The starting design was a 63-residue minibinder, two helices joined by a loop, set against a bacterial ricin B lectin domain-containing protein. All structures and binding effects described here were computed, and none was measured.

Target sequence: MDPRTDSSRVRIKNIKSGKYLSVQGDYSNWLNDDASLTIREWLNLSPLKSPQVWRILQKSDNSWIMLNQNSCLLASIRARSQANDAIAIQYHIQNVSEEFQHWNFELLENGNFLIKNVHSHKYIGPQCRSTENDHYCIQWDSQILEDSYQEWTFEKI

Starting binder: MSEKEKKMEEALEKLDEELVELAEEYLSMPPGDLGSDPESRKTLKKIYKEARKLRKKMSEFYQ

Backbone model:
């Protein structure tokens, strides 16, 4: 589905790994501020309690937030970094002008999306192009690679 | 499904509705840097406190 036109609850699937954008660890960390985002196998939990369930809500024509339903926190980039390899986290809301918590979605010809940080203009993917369960996600410059590690789809719940 | 599980899901659905409303309040705040005044900061602080309350309520369902 297209997150730019639908605010339904979604899971966000990484193309290379087939795994979902999640929060590292278990329930003891899933509600924590500054917790790292990861790719993780589908969790058999109620959508209402899953760290893999997001709401994508529009701020402006080219800016959205990605709200983690379980934690009530926003997908963000640690330390407001503009560097490659900076870690994606969930973090409490800041002033609405803080673009490190804002995202844009770019549709590719193959139907997949890139998830771009408004502040850094970098794209989310698993660190080191990993497919390992619960591996950290980071931002990095756009990379046109056959492995599609920066490519995502949105699955309506 | 047990009665306890049904009540839990109903409570969580209400919390999800509150979360969406809170997020929409955040998104409707005055424009960016020029909108950062004392009233906007007070509103943001309120929204943050309400979000923390929601997180605490959600954590009670893991116990």

On the binder's first helix, Leu12 lay against target Leu48 and Lys49, Glu13 paired with target Arg9, and Asp16 with target Arg9 and Arg55. Further along, Leu19, Tyr26 and Leu27 covered a largely hydrophobic stretch that included target Leu57, Ile65, Leu67, Cys72, Ile93 and Val96. The second helix reached target His92 to Gln94 with Leu44, Ile47 and Tyr48, and anchored Tyr62 by hydrogen bonds to target Lys49 and Asn70. Each step was compared with the reference, the best design up to that point.

## Step 1: Four positions

For binding to the target, Leu12Met, Tyr26Gln, Pro30Phe and Leu44Thr together were predicted to be highly detrimental. The variant could not be placed reliably. Binder Tyr26 and Leu44 had both rested on target Ile93, so smaller polar replacements may have uncovered that patch, though no single change could be blamed.

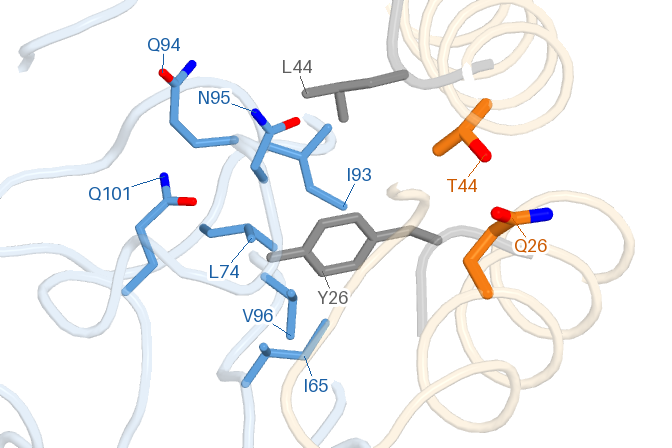
Tyr26Gln and Leu44Thr near target Ile93, Gln94 and Val96, with old side chains gray, new ones orange and target residues blue. In every panel, a dashed line is a polar contact in that particular model; a bond that most other predictions lack is treated as absent in the text.

## Step 2: Position 32

Were the binder to take on Gly32Glu, the expected result would be essentially no change in binding. The loop glycine had grazed target Asn95 and Ser97, and glutamate found no lasting partner. The reference stayed.

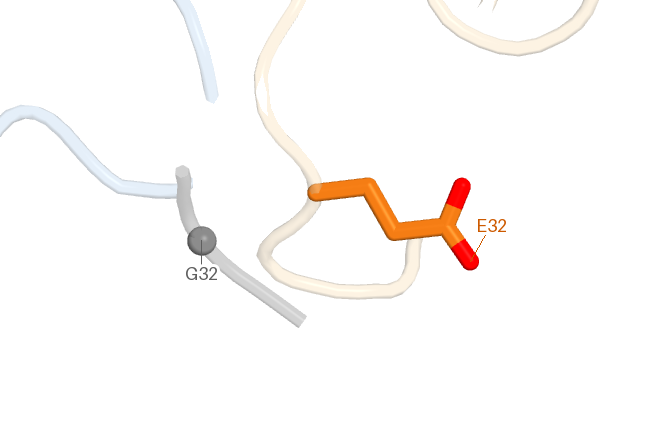
Gly32Glu, with the old binder laid onto the new pose and no target residue close enough to draw.

## Step 3: Position 27

With Leu27Ala, the binder was predicted to bind more tightly. Leucine, near the end of the first helix, had touched target Leu57, Lys59 and Ile65. Alanine kept only Lys59, but its backbone and that of binder Met29 now hydrogen-bonded to target Ser60, while binder Pro31 met target Asp61. The smaller side chain probably let the backbone approach, outweighing the loss of binder Glu13's salt bridge and Ile47's packing. This became the reference.

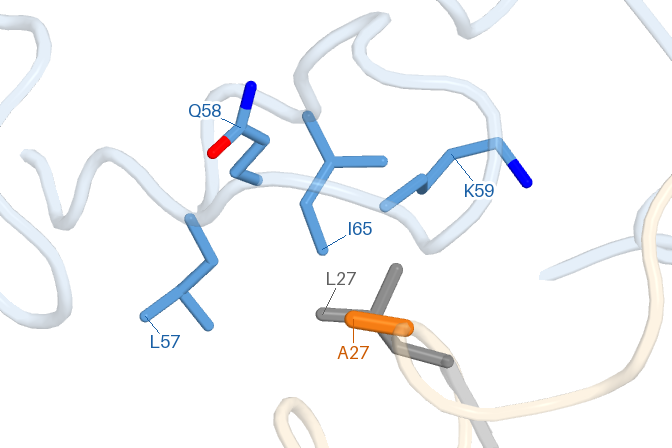
Leu27Ala beside target Leu57, Gln58, Lys59 and Ile65.

## Step 4: Position 55

Putting Arg55Phe on the binder sharply decreased predicted affinity. This second-helix arginine had only brushed target Leu31 and Cys72, yet with phenylalanine no dependable binding arrangement emerged. A rigid ring may have fitted poorly where a flexible polar chain could adapt.

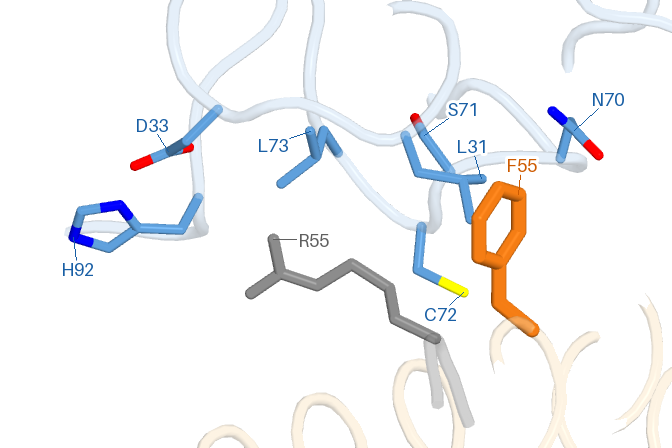
Arg55Phe near target Leu31, Ser71 and Cys72, with the variant laid onto the earlier design's pose.

## Step 5: Position 12

Carrying Leu12Val, the modelled complex appeared less stable than the reference. Leucine had by then been only lightly touching target Leu48 and Lys49. Valine packed against Leu48, and binder Arg55 gained a hydrogen bond to the backbone of target Leu31, so the contacts did not explain the loss. Valine's weaker preference for helices may have contributed.

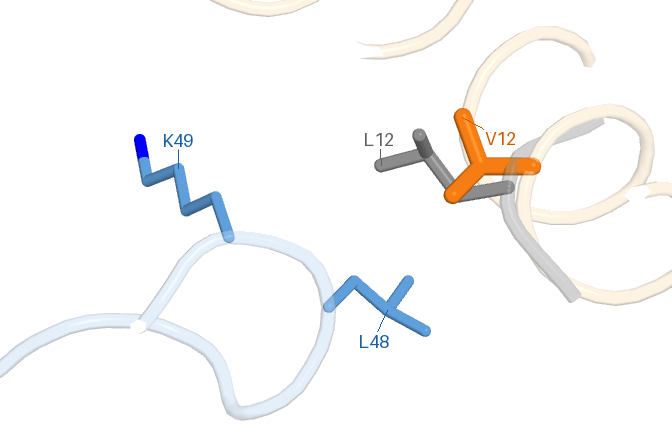
Leu12Val beside target Leu48 and Lys49.

## Step 6: Position 34

Against the target, Leu34Met made for a worse binder in the prediction. The loop leucine had no persistent contact, whereas methionine reached target Asn95 and Val96. That extra contact brought no net benefit, and the reason was unclear.

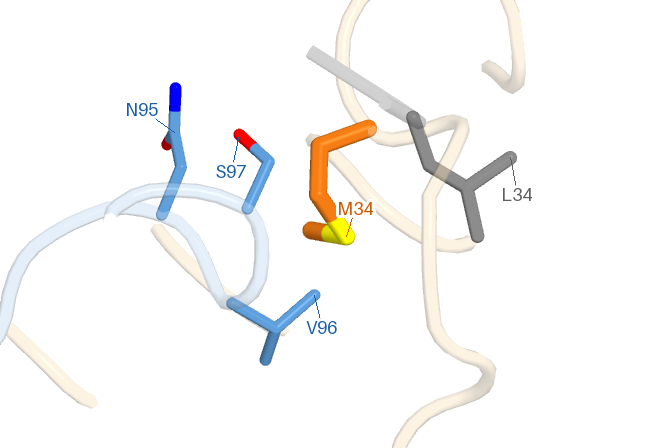
Leu34Met near target Asn95, Val96 and Ser97.

## Step 7: Four positions

The combination of Glu9Tyr, Asp16Ser, Tyr26Trp and Pro31Tyr was computed to be very detrimental to binding. Its position on the target became uncertain. Binder Tyr26 had fitted against target Ile65, Ile93 and Val96 and hydrogen-bonded to His102, which a larger ring might not manage. The other changes altered contacts with target Leu48, Gln69 and Asp61, so the cause remained open.

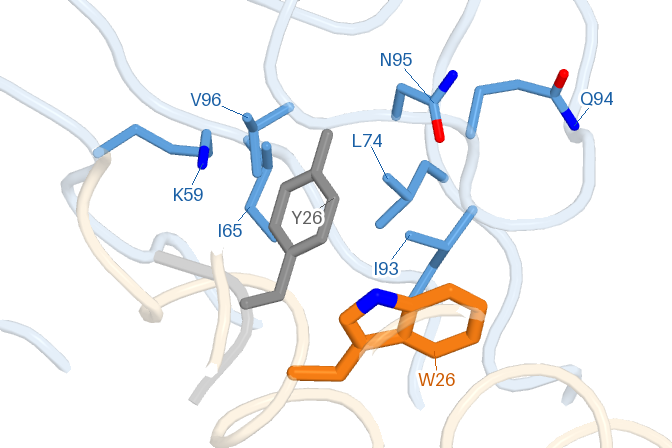
Tyr26Trp among target Ile65, Leu74, Ile93 and Val96.

## Step 8: Position 51

Were the binder to adopt Ala51Asp, the predicted result would be a large loss of binding. Alanine, on the second helix, had just reached target Cys72, and aspartate made no stable contact. A charge was probably costly so close to this hydrophobic surface, or to the binder's own core.

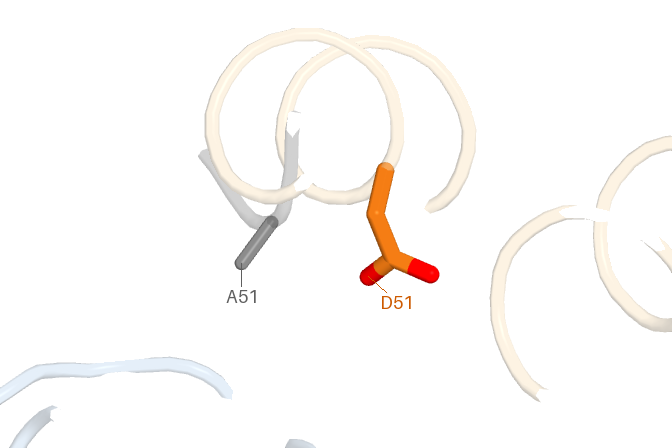
Ala51Asp, with the old binder laid onto the new pose and no target residue within drawing range.

## Step 9: Four positions

With Glu13Phe, Ala27Ile, Ser28Pro and Ile47Asn, the binder was expected to bind far less tightly. No trustworthy placement was found. Binder Glu13 had touched target Leu48, while Ile47 had no regular partner. Added bulk at 27 and a proline next door could have disturbed the backbone pairing with target Ser60, but neither was tested alone.

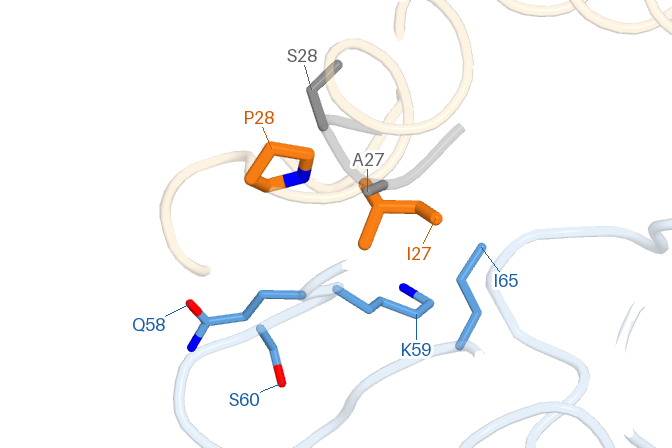
Ala27Ile and Ser28Pro near target Gln58, Lys59, Ser60 and Ile65.

## Step 10: Position 32

Introducing Gly32Thr lowered the binder's computed affinity. Glycine had skimmed target Val96 and Ser97, and threonine held on to neither. Since glutamate had been tolerated, glycine itself was not essential. Threonine's branching near the backbone perhaps suited the loop less well.

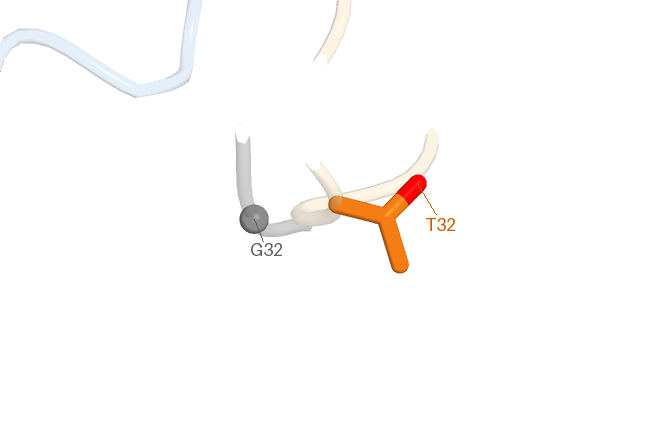
Gly32Thr, with no target residue near enough to show.

## Step 11: Position 23

Carrying Ala23Pro, the complex was predicted to be much less stable, and it had no well-defined arrangement. Alanine had made slight contact with target Leu57 and Leu67. Proline cannot donate a backbone hydrogen bond, so it likely distorted the first helix in the middle of its binding face.

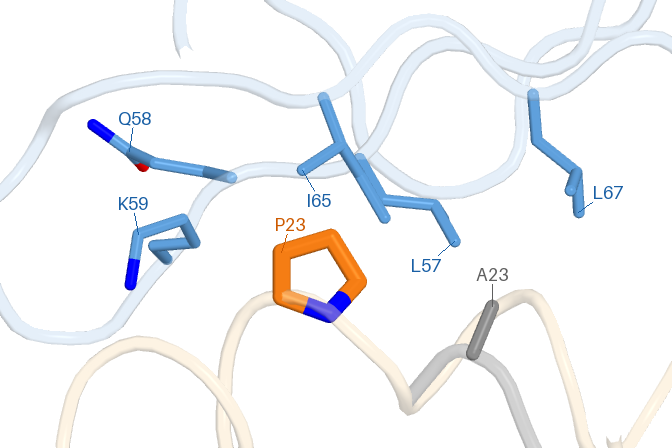
Ala23Pro near target Leu57, Ile65 and Leu67, with the variant laid onto the earlier design's pose.

## Step 12: Position 30

Against the target, Pro30Ser made for a poorer binder in the model. Both residues only grazed target Ser60 and Val96. Binder Tyr26 gained contact with target Asn95 and binder Arg55 bonded to the backbone of target Leu48, but binder Pro31 left target Asp61. Proline's rigidity may have helped hold the loop in place.

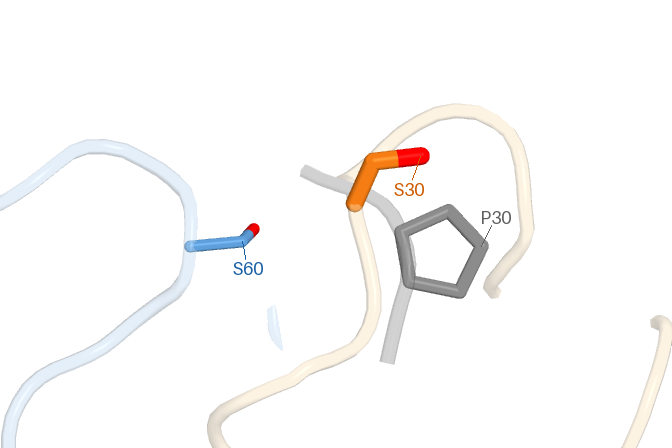
Pro30Ser beside target Ser60.

## Step 13: Position 24

For binding, Glu24Asp was predicted to be strongly detrimental. Glutamate, on the first helix, had lightly touched target Ser7 and Leu57, and aspartate kept only Leu57. Binder Arg55 also gained a bond to the backbone of target Leu48. Such small shifts did not account for so large a loss, although aspartate is both shorter and less suited to a helix.

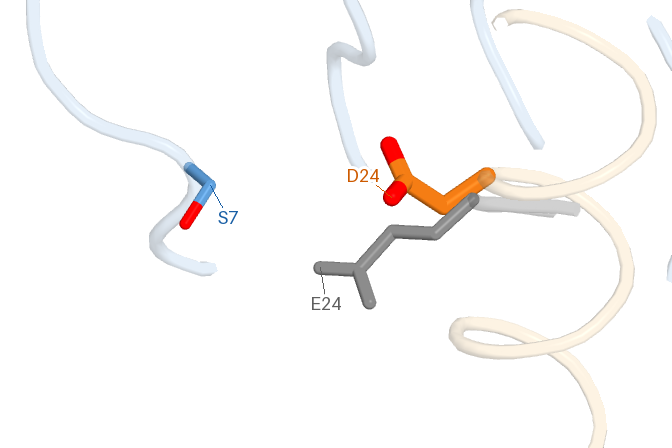
Glu24Asp near target Ser7.

## Step 14: Four positions

Were the binder to take on Leu12Ile, Leu19Glu, Ala27Trp and Gly32Arg, a severe loss of binding would be expected. The variant could not be positioned with any certainty. Glutamate put a charge where binder Leu19 had packed against target Leu67 and Cys72, and tryptophan added bulk beside target Lys59 and Ser60. Either was a plausible cause, but neither was isolated.

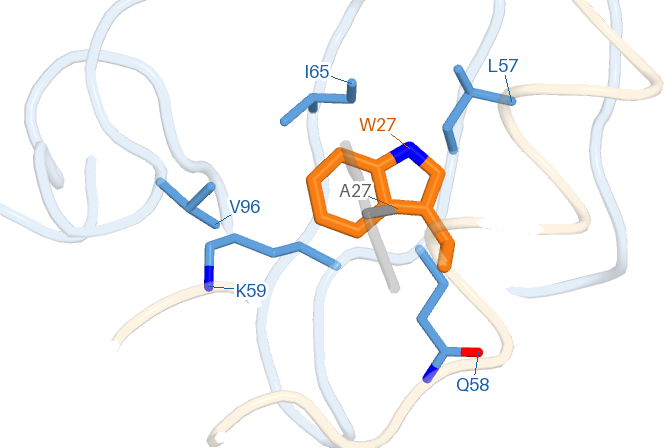
Ala27Trp near target Leu57, Lys59, Ile65 and Val96.

## Step 15: Position 16

With Asp16Ser, the binder appeared in the model to bind much more tightly. In the reference, aspartate had rested on target Gln69 without its original salt bridges. Serine only brushed Gln69, but binder Glu13 regained its salt bridge to target Arg9 and binder Tyr26 added contacts with target Gln94 and Asn95, although binder Leu19 lost target Leu67. Removing a poorly paired charge may have let the helix settle better. This became the reference, and it suggested that the loss in step 7 came from the accompanying changes.

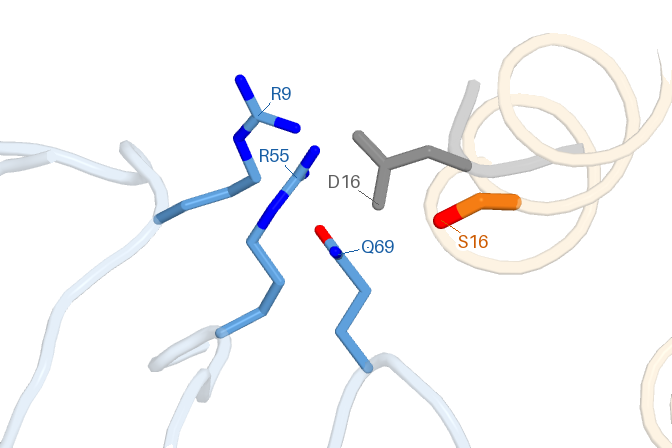
Asp16Ser near target Arg9, Arg55 and Gln69.

## Step 16: Four positions

Adding Leu19Phe, Met29Leu, Tyr48Lys and Arg55Gln to the binder increased predicted affinity. Phe19 covered target Leu67 as well as Cys72, and Leu29 kept the backbone bond to target Ser60 while adding Val96. Lys48 gave up tyrosine's hydrogen bond and most of its packing at target His92 and Ile93. Gln55 retained the bond that arginine had by then formed to the backbone of target Ser71, though not its packing on Leu31 and Ser71.

Elsewhere, binder Ser16, Glu17 and Phe61 engaged target Gln69, Arg9 and Leu48 respectively, while binder Glu9 and Tyr26 lost some contacts. Better hydrophobic coverage may have helped, but the credit belonged to the set, and all four were kept.

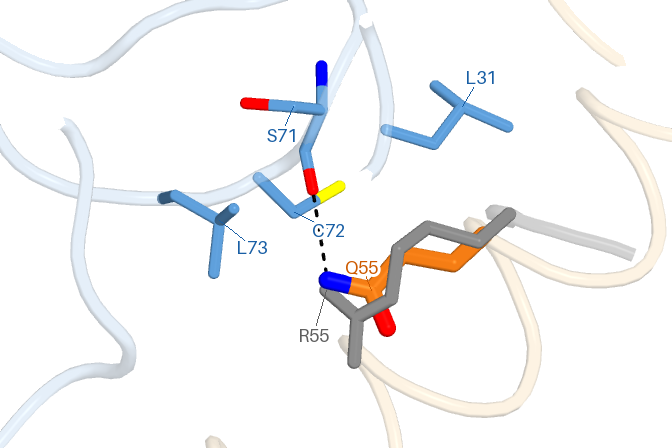
Arg55Gln near target Leu31, Ser71, Cys72 and Leu73.

## What the predictions favored

The best design combined Asp16Ser, Leu19Phe, Leu27Ala, Met29Leu, Tyr48Lys and Arg55Gln. It had a confidently modelled interface and was predicted to bind far better than the start.

Final binder: MSEKEKKMEEALEKLSEEFVELAEEYASLPPGDLGSDPESRKTLKKIKKEARKLQKKMSEFYQ

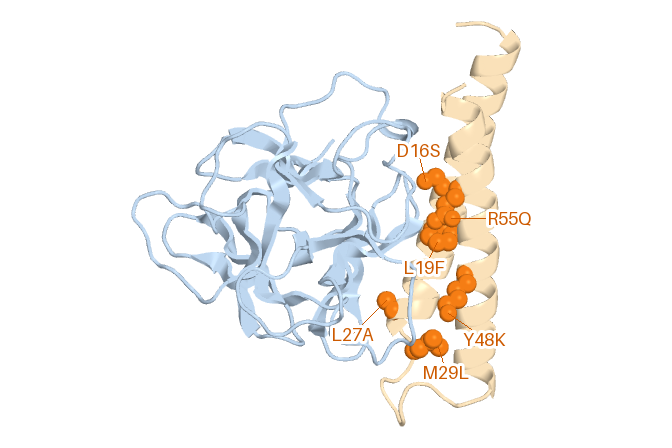
The whole final complex, with the target pale blue, the binder pale orange and side chains that differ from the start as orange spheres.

The predictions favored small residues at two binder positions: serine at 16, facing target Gln69, and alanine at 27, where the backbone met target Ser60. Hydrophobic side chains carried much of the interface, with Phe19 on target Leu67 and Cys72, and Tyr26, Leu29, Leu44 and Ile47 around target Ile93 and Val96. Binder Glu13 and Glu17 complemented target Arg9, and Glu17 also reached target Arg55. On the second helix, a flexible polar residue at 55 bonded to target Ser71, while Met58, Phe61 and Tyr62 gathered around target Leu48 and Lys49.

The predictions argued against proline at binder position 23, aspartate at 24 or 51 and phenylalanine at 55, and less strongly against valine at 12, serine at 30, threonine at 32 and methionine at 34. Positions that hardly touched the target were often still sensitive, and added contact alone did not ensure better predicted binding.